# Side-chain swaps in a nanobody against a DUF6968 protein

The target is a DUF6968 domain-containing protein from Polyangium.

Target sequence: MTATPPIGLDPIAERELEYRDTPDAPVRKAVIRIGRPRHVPPPPGEEDLTADYWVCPYEITIEEGNVRSSHAYGADSIQALQLAISKIGVELRHLFPGHFTMDGNSEIGFPVIDNGVT

Starting nanobody, numbered sequentially along the chain: QVQLVESGGSLVQPGGSLRLSCAASGRTDGVYAMGWFRQAPGKEREFVAAINLLDGRINYADSAKGRFTLSRDNTKNTVYLQMNSLKPDDTAVYYCAAGDNAVFIRTEEYYKYWGQGTQVTVSS

Folding the sequences together gives this model.
Amino acid sequence: MTATPPIGLDPIAERELEYRDTPDAPVRKAVIRIGRPRHVPPPPGEEDLTADYWVCPYEITIEEGNVRSSHAYGADSIQALQLAISKIGVELRHLFPGHFTMDGNSEIGFPVIDNGVT
Amino acid sequence: QVQLVESGGSLVQPGGSLRLSCAASGRTDGVYAMGWFRQAPGKEREFVAAINLLDGRINYADSAKGRFTLSRDNTKNTVYLQMNSLKPDDTAVYYCAAGDNAVFIRTEEYYKYWGQGTQVTVSS
């Protein structure tokens, strides 16, 4: 059976970005929303862990109605938040390379946590 | 966007040893767990061993403890599974997996990327 659906967003932070389909295309609005990290029970197969686990939900909205929802897990609420920011960074760099700016700058402020690899 | 390539699967006699390798390439930023699952004929895929790439901790299935050793090379893009004291029950296709969830590293649903698998056969 699939896991329990993620906790609702309950937004705590957001950032507006400029999105372009191509370098010369008109600017469209994109909004990144990060939700409150929430405590969750471990899924089946991880029951021998007694530590608290946390989920941090987020949404990436590109123009009206185009919403990507996802989440990151962490061992505490701080780690869940850090990994959500990192996962957003990965998604924006991998799925939409070069499509986003913030106030015209390519640095958009979603740092990816180093895994010790190039 | 991550490619995983397993190698090292072979036919061995009971009591023998094998070393499996898994190399990750492509867009590996954001990969925080790597590990091994296996699937014997007619059975569900099961967890074998995995490493949390954020802190280096390694988890083993009970069936692997004491016989298998997971390790990572100094570039951290390659993991190895040293399998010793192999038994016929270890016969399976071994799959390398990688994902962005370093918390639930025993659970296959949290792994986004999978290799093609490498056959390990232990028979007399």

All structures and outcomes here are computed predictions of the binding interface, not measurements.

1. The first variant makes the swap Y32K in CDR1 of the starting nanobody. Y32 rests against target L83, I113 and N115, and hydrogen-bonds to S86 and the I113 backbone. The modelled interface deteriorates sharply, so the starting sequence remains the template, meaning the best design so far. The variant cannot be placed reliably on the target, plausibly because lysine brings a charge into partly hydrophobic surroundings.

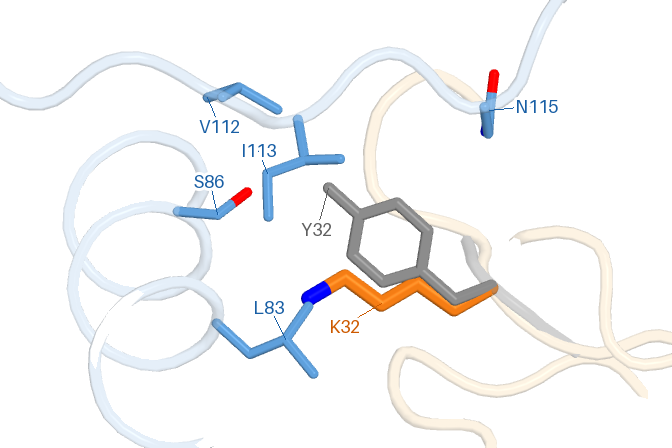
Y32K laid onto the template's pose near target L83, S86 and I113, with the old side chain gray, the new one orange and target residues blue. The close-ups each come from a single predicted structure, whose polar contacts are dashed; the discussion ignores those that don't recur across predictions.

2. In CDR3, T107M replaces a threonine that hydrogen-bonds to target E46 through its backbone and its side chain. The result is a large predicted loss, and T107 stays. No dependable binding geometry emerges. Methionine has no hydroxyl to offer the glutamate, and its length may also disturb the close approach of the binder's backbone.

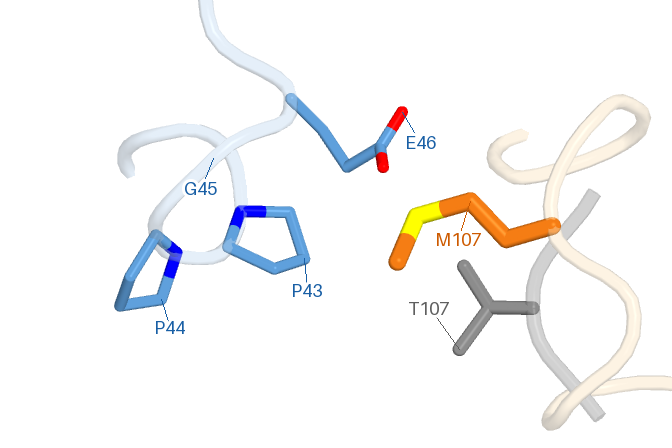
T107M beside target P43, P44, G45 and E46.

3. Y32F removes the hydroxyl from the binder tyrosine that bonds to target S86 and the I113 backbone, keeping the ring that lies against L83. The calculation disfavors this variant, and it is set aside. Its placement is uncertain, but one possible explanation is that a rigid ring sits poorly against these polar groups when it cannot hydrogen-bond to them.

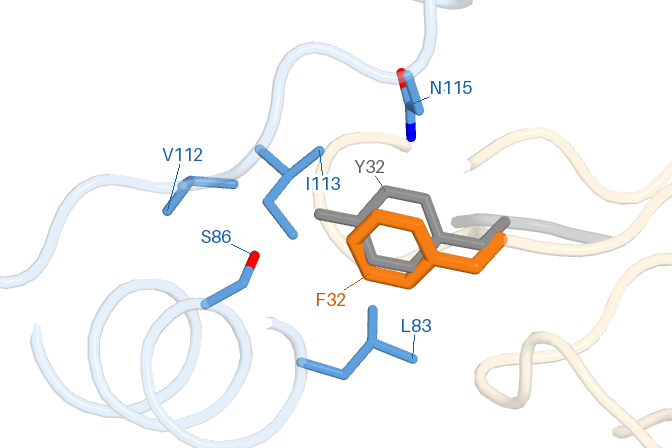
Y32F among target L83, S86, I113 and N115.

4. R106H changes a CDR3 arginine that lies against target E46 and bonds to it through the binder's backbone. The variant is inferior by the score, leaving the template unchanged. Its contacts cannot be read with confidence. Histidine could make the same backbone bond, so the loss may reflect a shorter, mostly neutral side chain that complements an acidic loop less well.

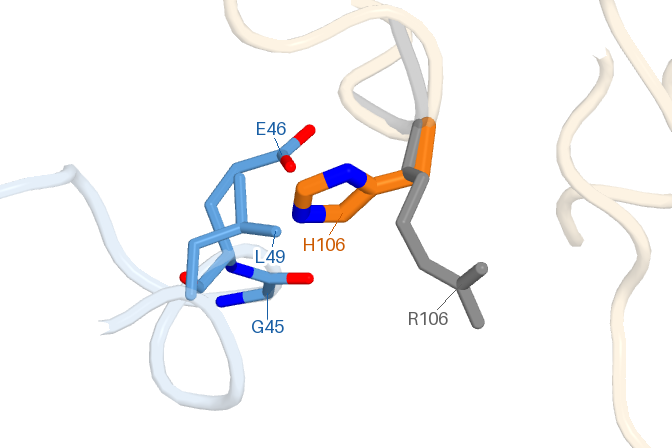
R106H laid onto the template's pose, with target G45, E46 and L49.

5. V31I enlarges a CDR1 valine whose backbone hydrogen-bonds to target N115. The modelled interface improves, and this variant becomes the template. I31 keeps the backbone bond, while nearby binder T28 gains a contact with target V117. Since isoleucine finds no new partner itself, it may act indirectly, by adjusting how the loop settles on the target.

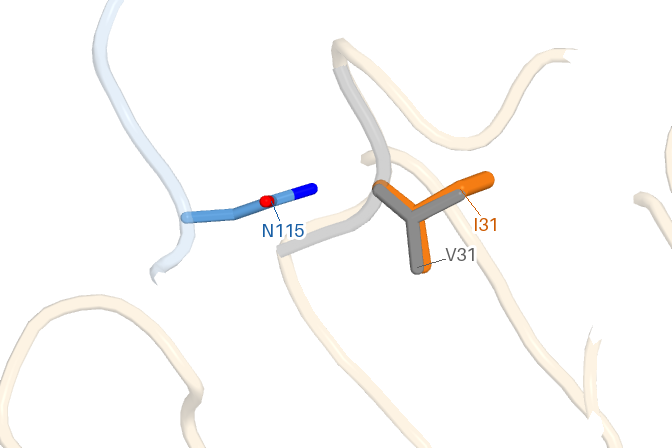
V31I next to target N115.

6. G30R puts arginine in place of a CDR1 glycine that only grazes target V90, V112 and N115. The swap is computed to be strongly unfavorable and is dropped. The model finds no convincing arrangement of the complex. There may be too little room for arginine, or the loop may need a backbone shape that glycine adopts most easily.

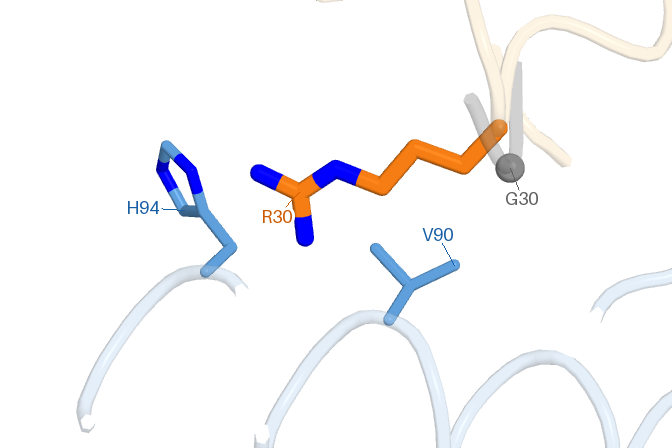
G30R with target V90 and H94.

7. F104N alters the CDR3 phenylalanine nestled among target P42, P43, E46, Y53 and Y73. A large predicted loss follows, so F104 is retained. The variant has no trustworthy docked position. Proline and tyrosine rings offer broad surfaces for an aromatic partner, which a small, polar asparagine probably cannot cover.

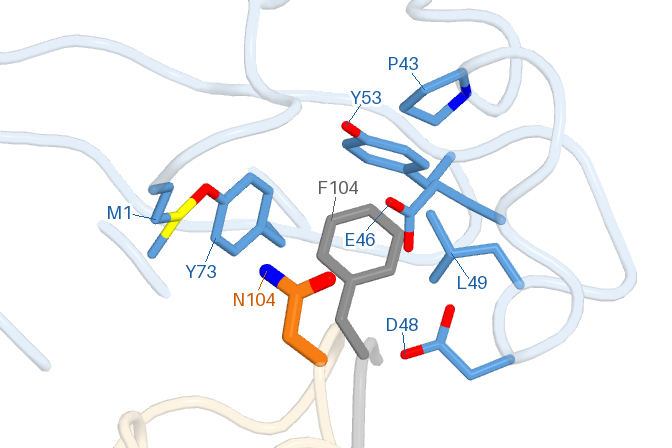
F104N near target P43, E46, Y53 and Y73.

8. Y32M puts a flexible, nonpolar chain where the binder's tyrosine meets target L83, S86, I113 and N115. The modelled interface is about as good as before, and the template keeps Y32. M32 retains only the L83 contact. Elsewhere, binder L54 meets target N115, binder Y110 meets target A3, and binder K112 approaches the similarly charged target K87. The tyrosine's hydrogen bonds thus appear replaceable: methionine may adapt where phenylalanine cannot, without the cost of lysine's charge.

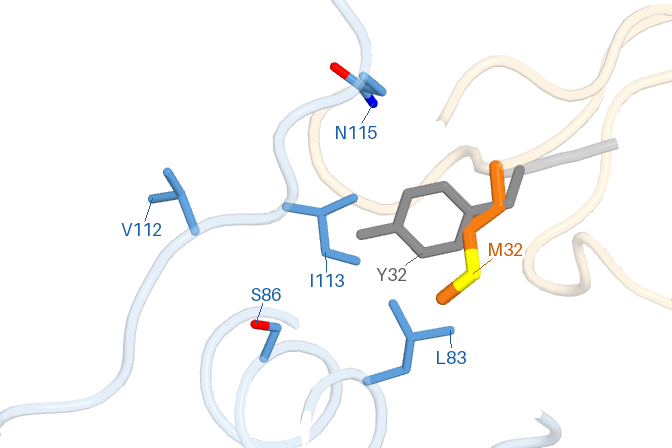
Y32M among target L83, S86, I113 and N115.

9. In CDR2, L53I reshapes a leucine that just brushes target N115. The calculation finds little difference, and the swap is not carried forward. I53 sits more fully against N115, but a small contact with a polar side chain probably adds little.

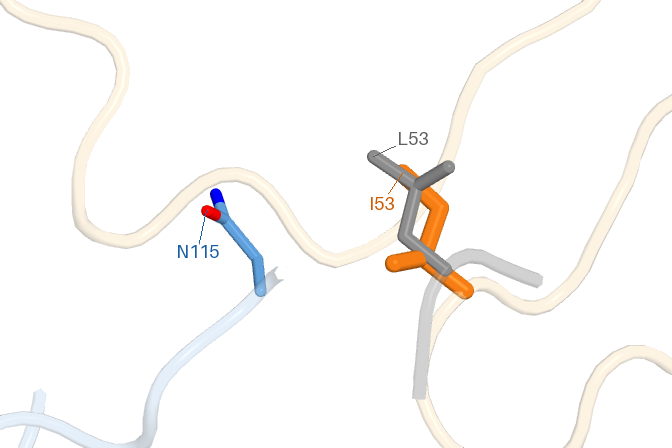
L53I beside target N115.

10. T28D introduces a negative charge at a CDR1 threonine that touches target V117 and makes a backbone hydrogen bond to target N115. The variant is far inferior by the score and is discarded. Its position on the target is unresolved. Aspartate lacks threonine's methyl group, and its charge is likely a poor neighbor for valine.

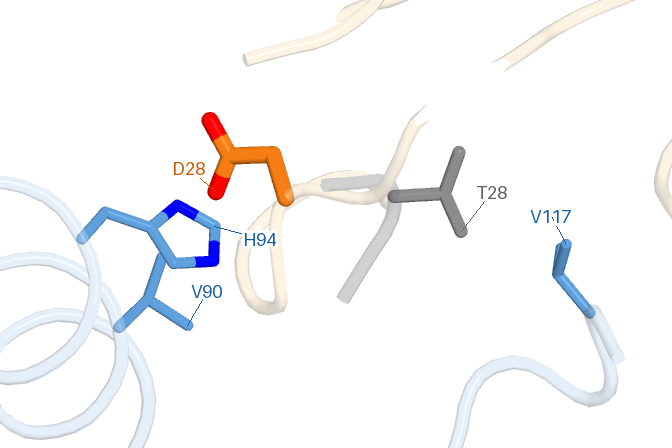
T28D laid onto the template's pose, with target V90, H94 and V117.

11. Y110D replaces a CDR3 tyrosine that leans on target P43 and Y73. The modelled interface deteriorates, so Y110 stays. D110 makes no lasting contact with the target, presumably because it is too short and too polar to lie against those rings.

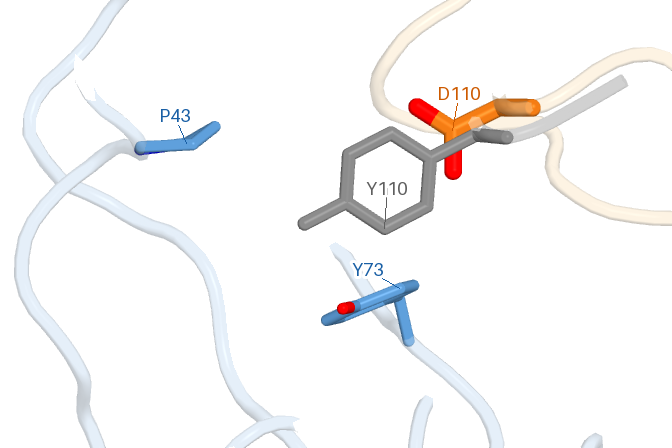
Y110D near target P43 and Y73.

12. Y32F is now made in the template carrying I31, again removing the hydroxyl that bonds to target S86 and the I113 backbone. It is computed to be unfavorable and is not kept. As before, the binding geometry is uncertain. The neighboring isoleucine apparently does not make a bare ring any more suitable here.

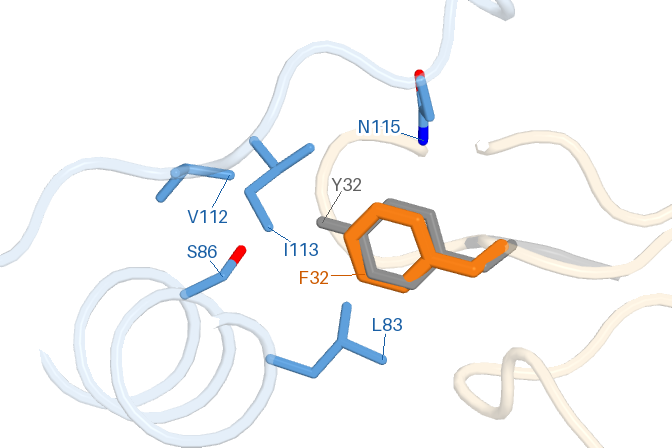
Y32F with target L83, S86, V112, I113 and N115.

13. A102P changes a CDR3 alanine that has no stable contact with the target. The calculation favors the swap, which joins I31 in the template. P102 rests against target L83, and binder R27 gains a hydrogen bond to target H94. Proline probably helps by adding nonpolar surface against the leucine, and it may also steady CDR3 by restricting the backbone.

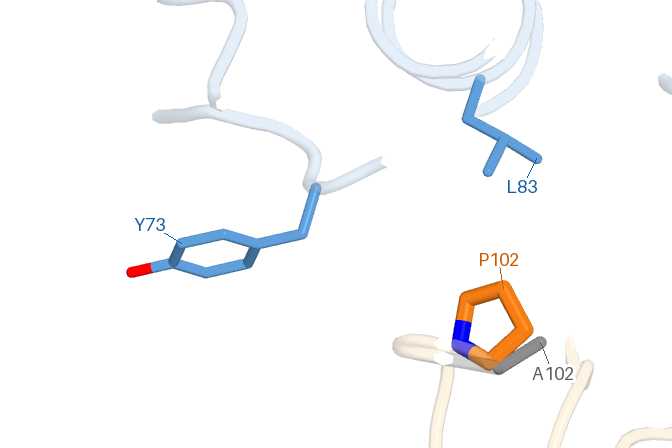
A102P beside target Y73 and L83.

14. R57K exchanges one positive side chain for another in CDR2, where the arginine has no persistent target partner. The outcome is a predicted gain, and K57 enters the template. The lysine has no persistent partner either, so the contacts do not explain this result.

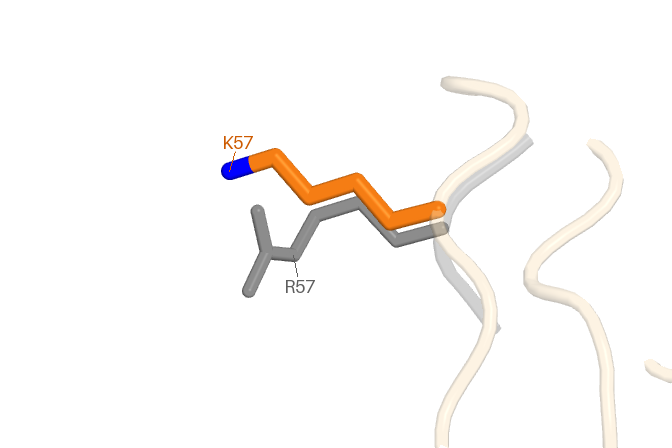
R57K, with no target residue close enough to be drawn.

15. N101G removes the side chain of a CDR3 asparagine that lies against target Y73. The calculation strongly disfavors this variant, and N101 stays. G101 no longer holds a target contact. Binder F104 also loses target P42, while binder R106 loses its bond to the target's G45 backbone and its packing against E46. Such scattered losses suggest that glycine loosens or reshapes much of CDR3.

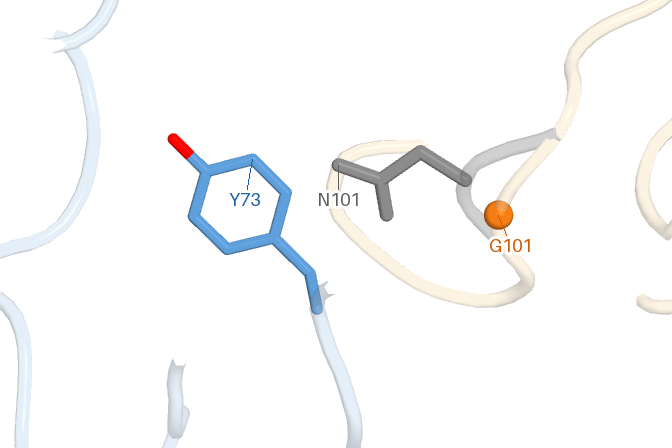
N101G next to target Y73.

The best design overall carries V31I, R57K and A102P. Its interface is confidently predicted and is far superior to the starting one by the score.

Final sequence: QVQLVESGGSLVQPGGSLRLSCAASGRTDGIYAMGWFRQAPGKEREFVAAINLLDGKINYADSAKGRFTLSRDNTKNTVYLQMNSLKPDDTAVYYCAAGDNPVFIRTEEYYKYWGQGTQVTVSS

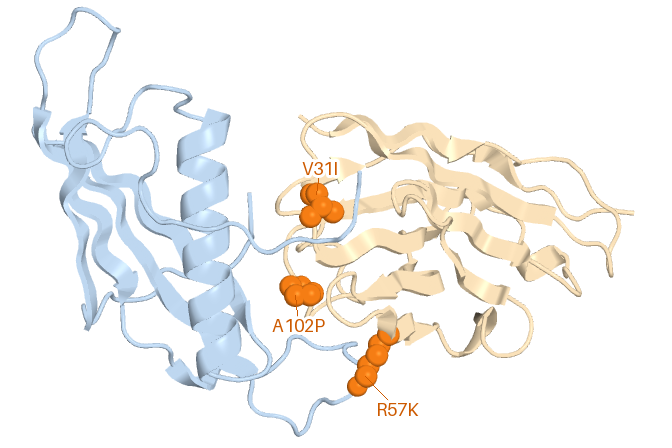
The final complex, with the target pale blue, the binder pale orange and the side chains changed by V31I, R57K and A102P as orange spheres.

Against this target, the predictions favor an interface carried mainly by CDR3 and CDR1. In CDR3, they favor aromatic F104 against the target's P42, P43, Y53 and Y73, with binder N101 and Y110 also covering Y73 and a proline at 102 meeting target L83. The long, positive R106 and the hydroxyl-bearing T107 suit target E46. Binder V103 adds nonpolar contact and D100 forms a salt bridge with target K87, though neither position is varied here.

In CDR1, the predictions favor threonine at 28, glycine at 30 and isoleucine at 31, in a loop whose backbone bonds to target N115. Binder R27 and D29, also untested, meet target H94. Position 32 accepts tyrosine or methionine against target L83, but not phenylalanine or lysine. In CDR2, lysine is preferred to arginine at 57, for no evident reason.

The predictions argue against adding charge at binder positions 28, 30 or 32, trading the aromatics at 104 and 110 for small polar residues, altering the partners of target E46, or placing glycine at 101. They favor modest changes of shape that leave the main contacts in place.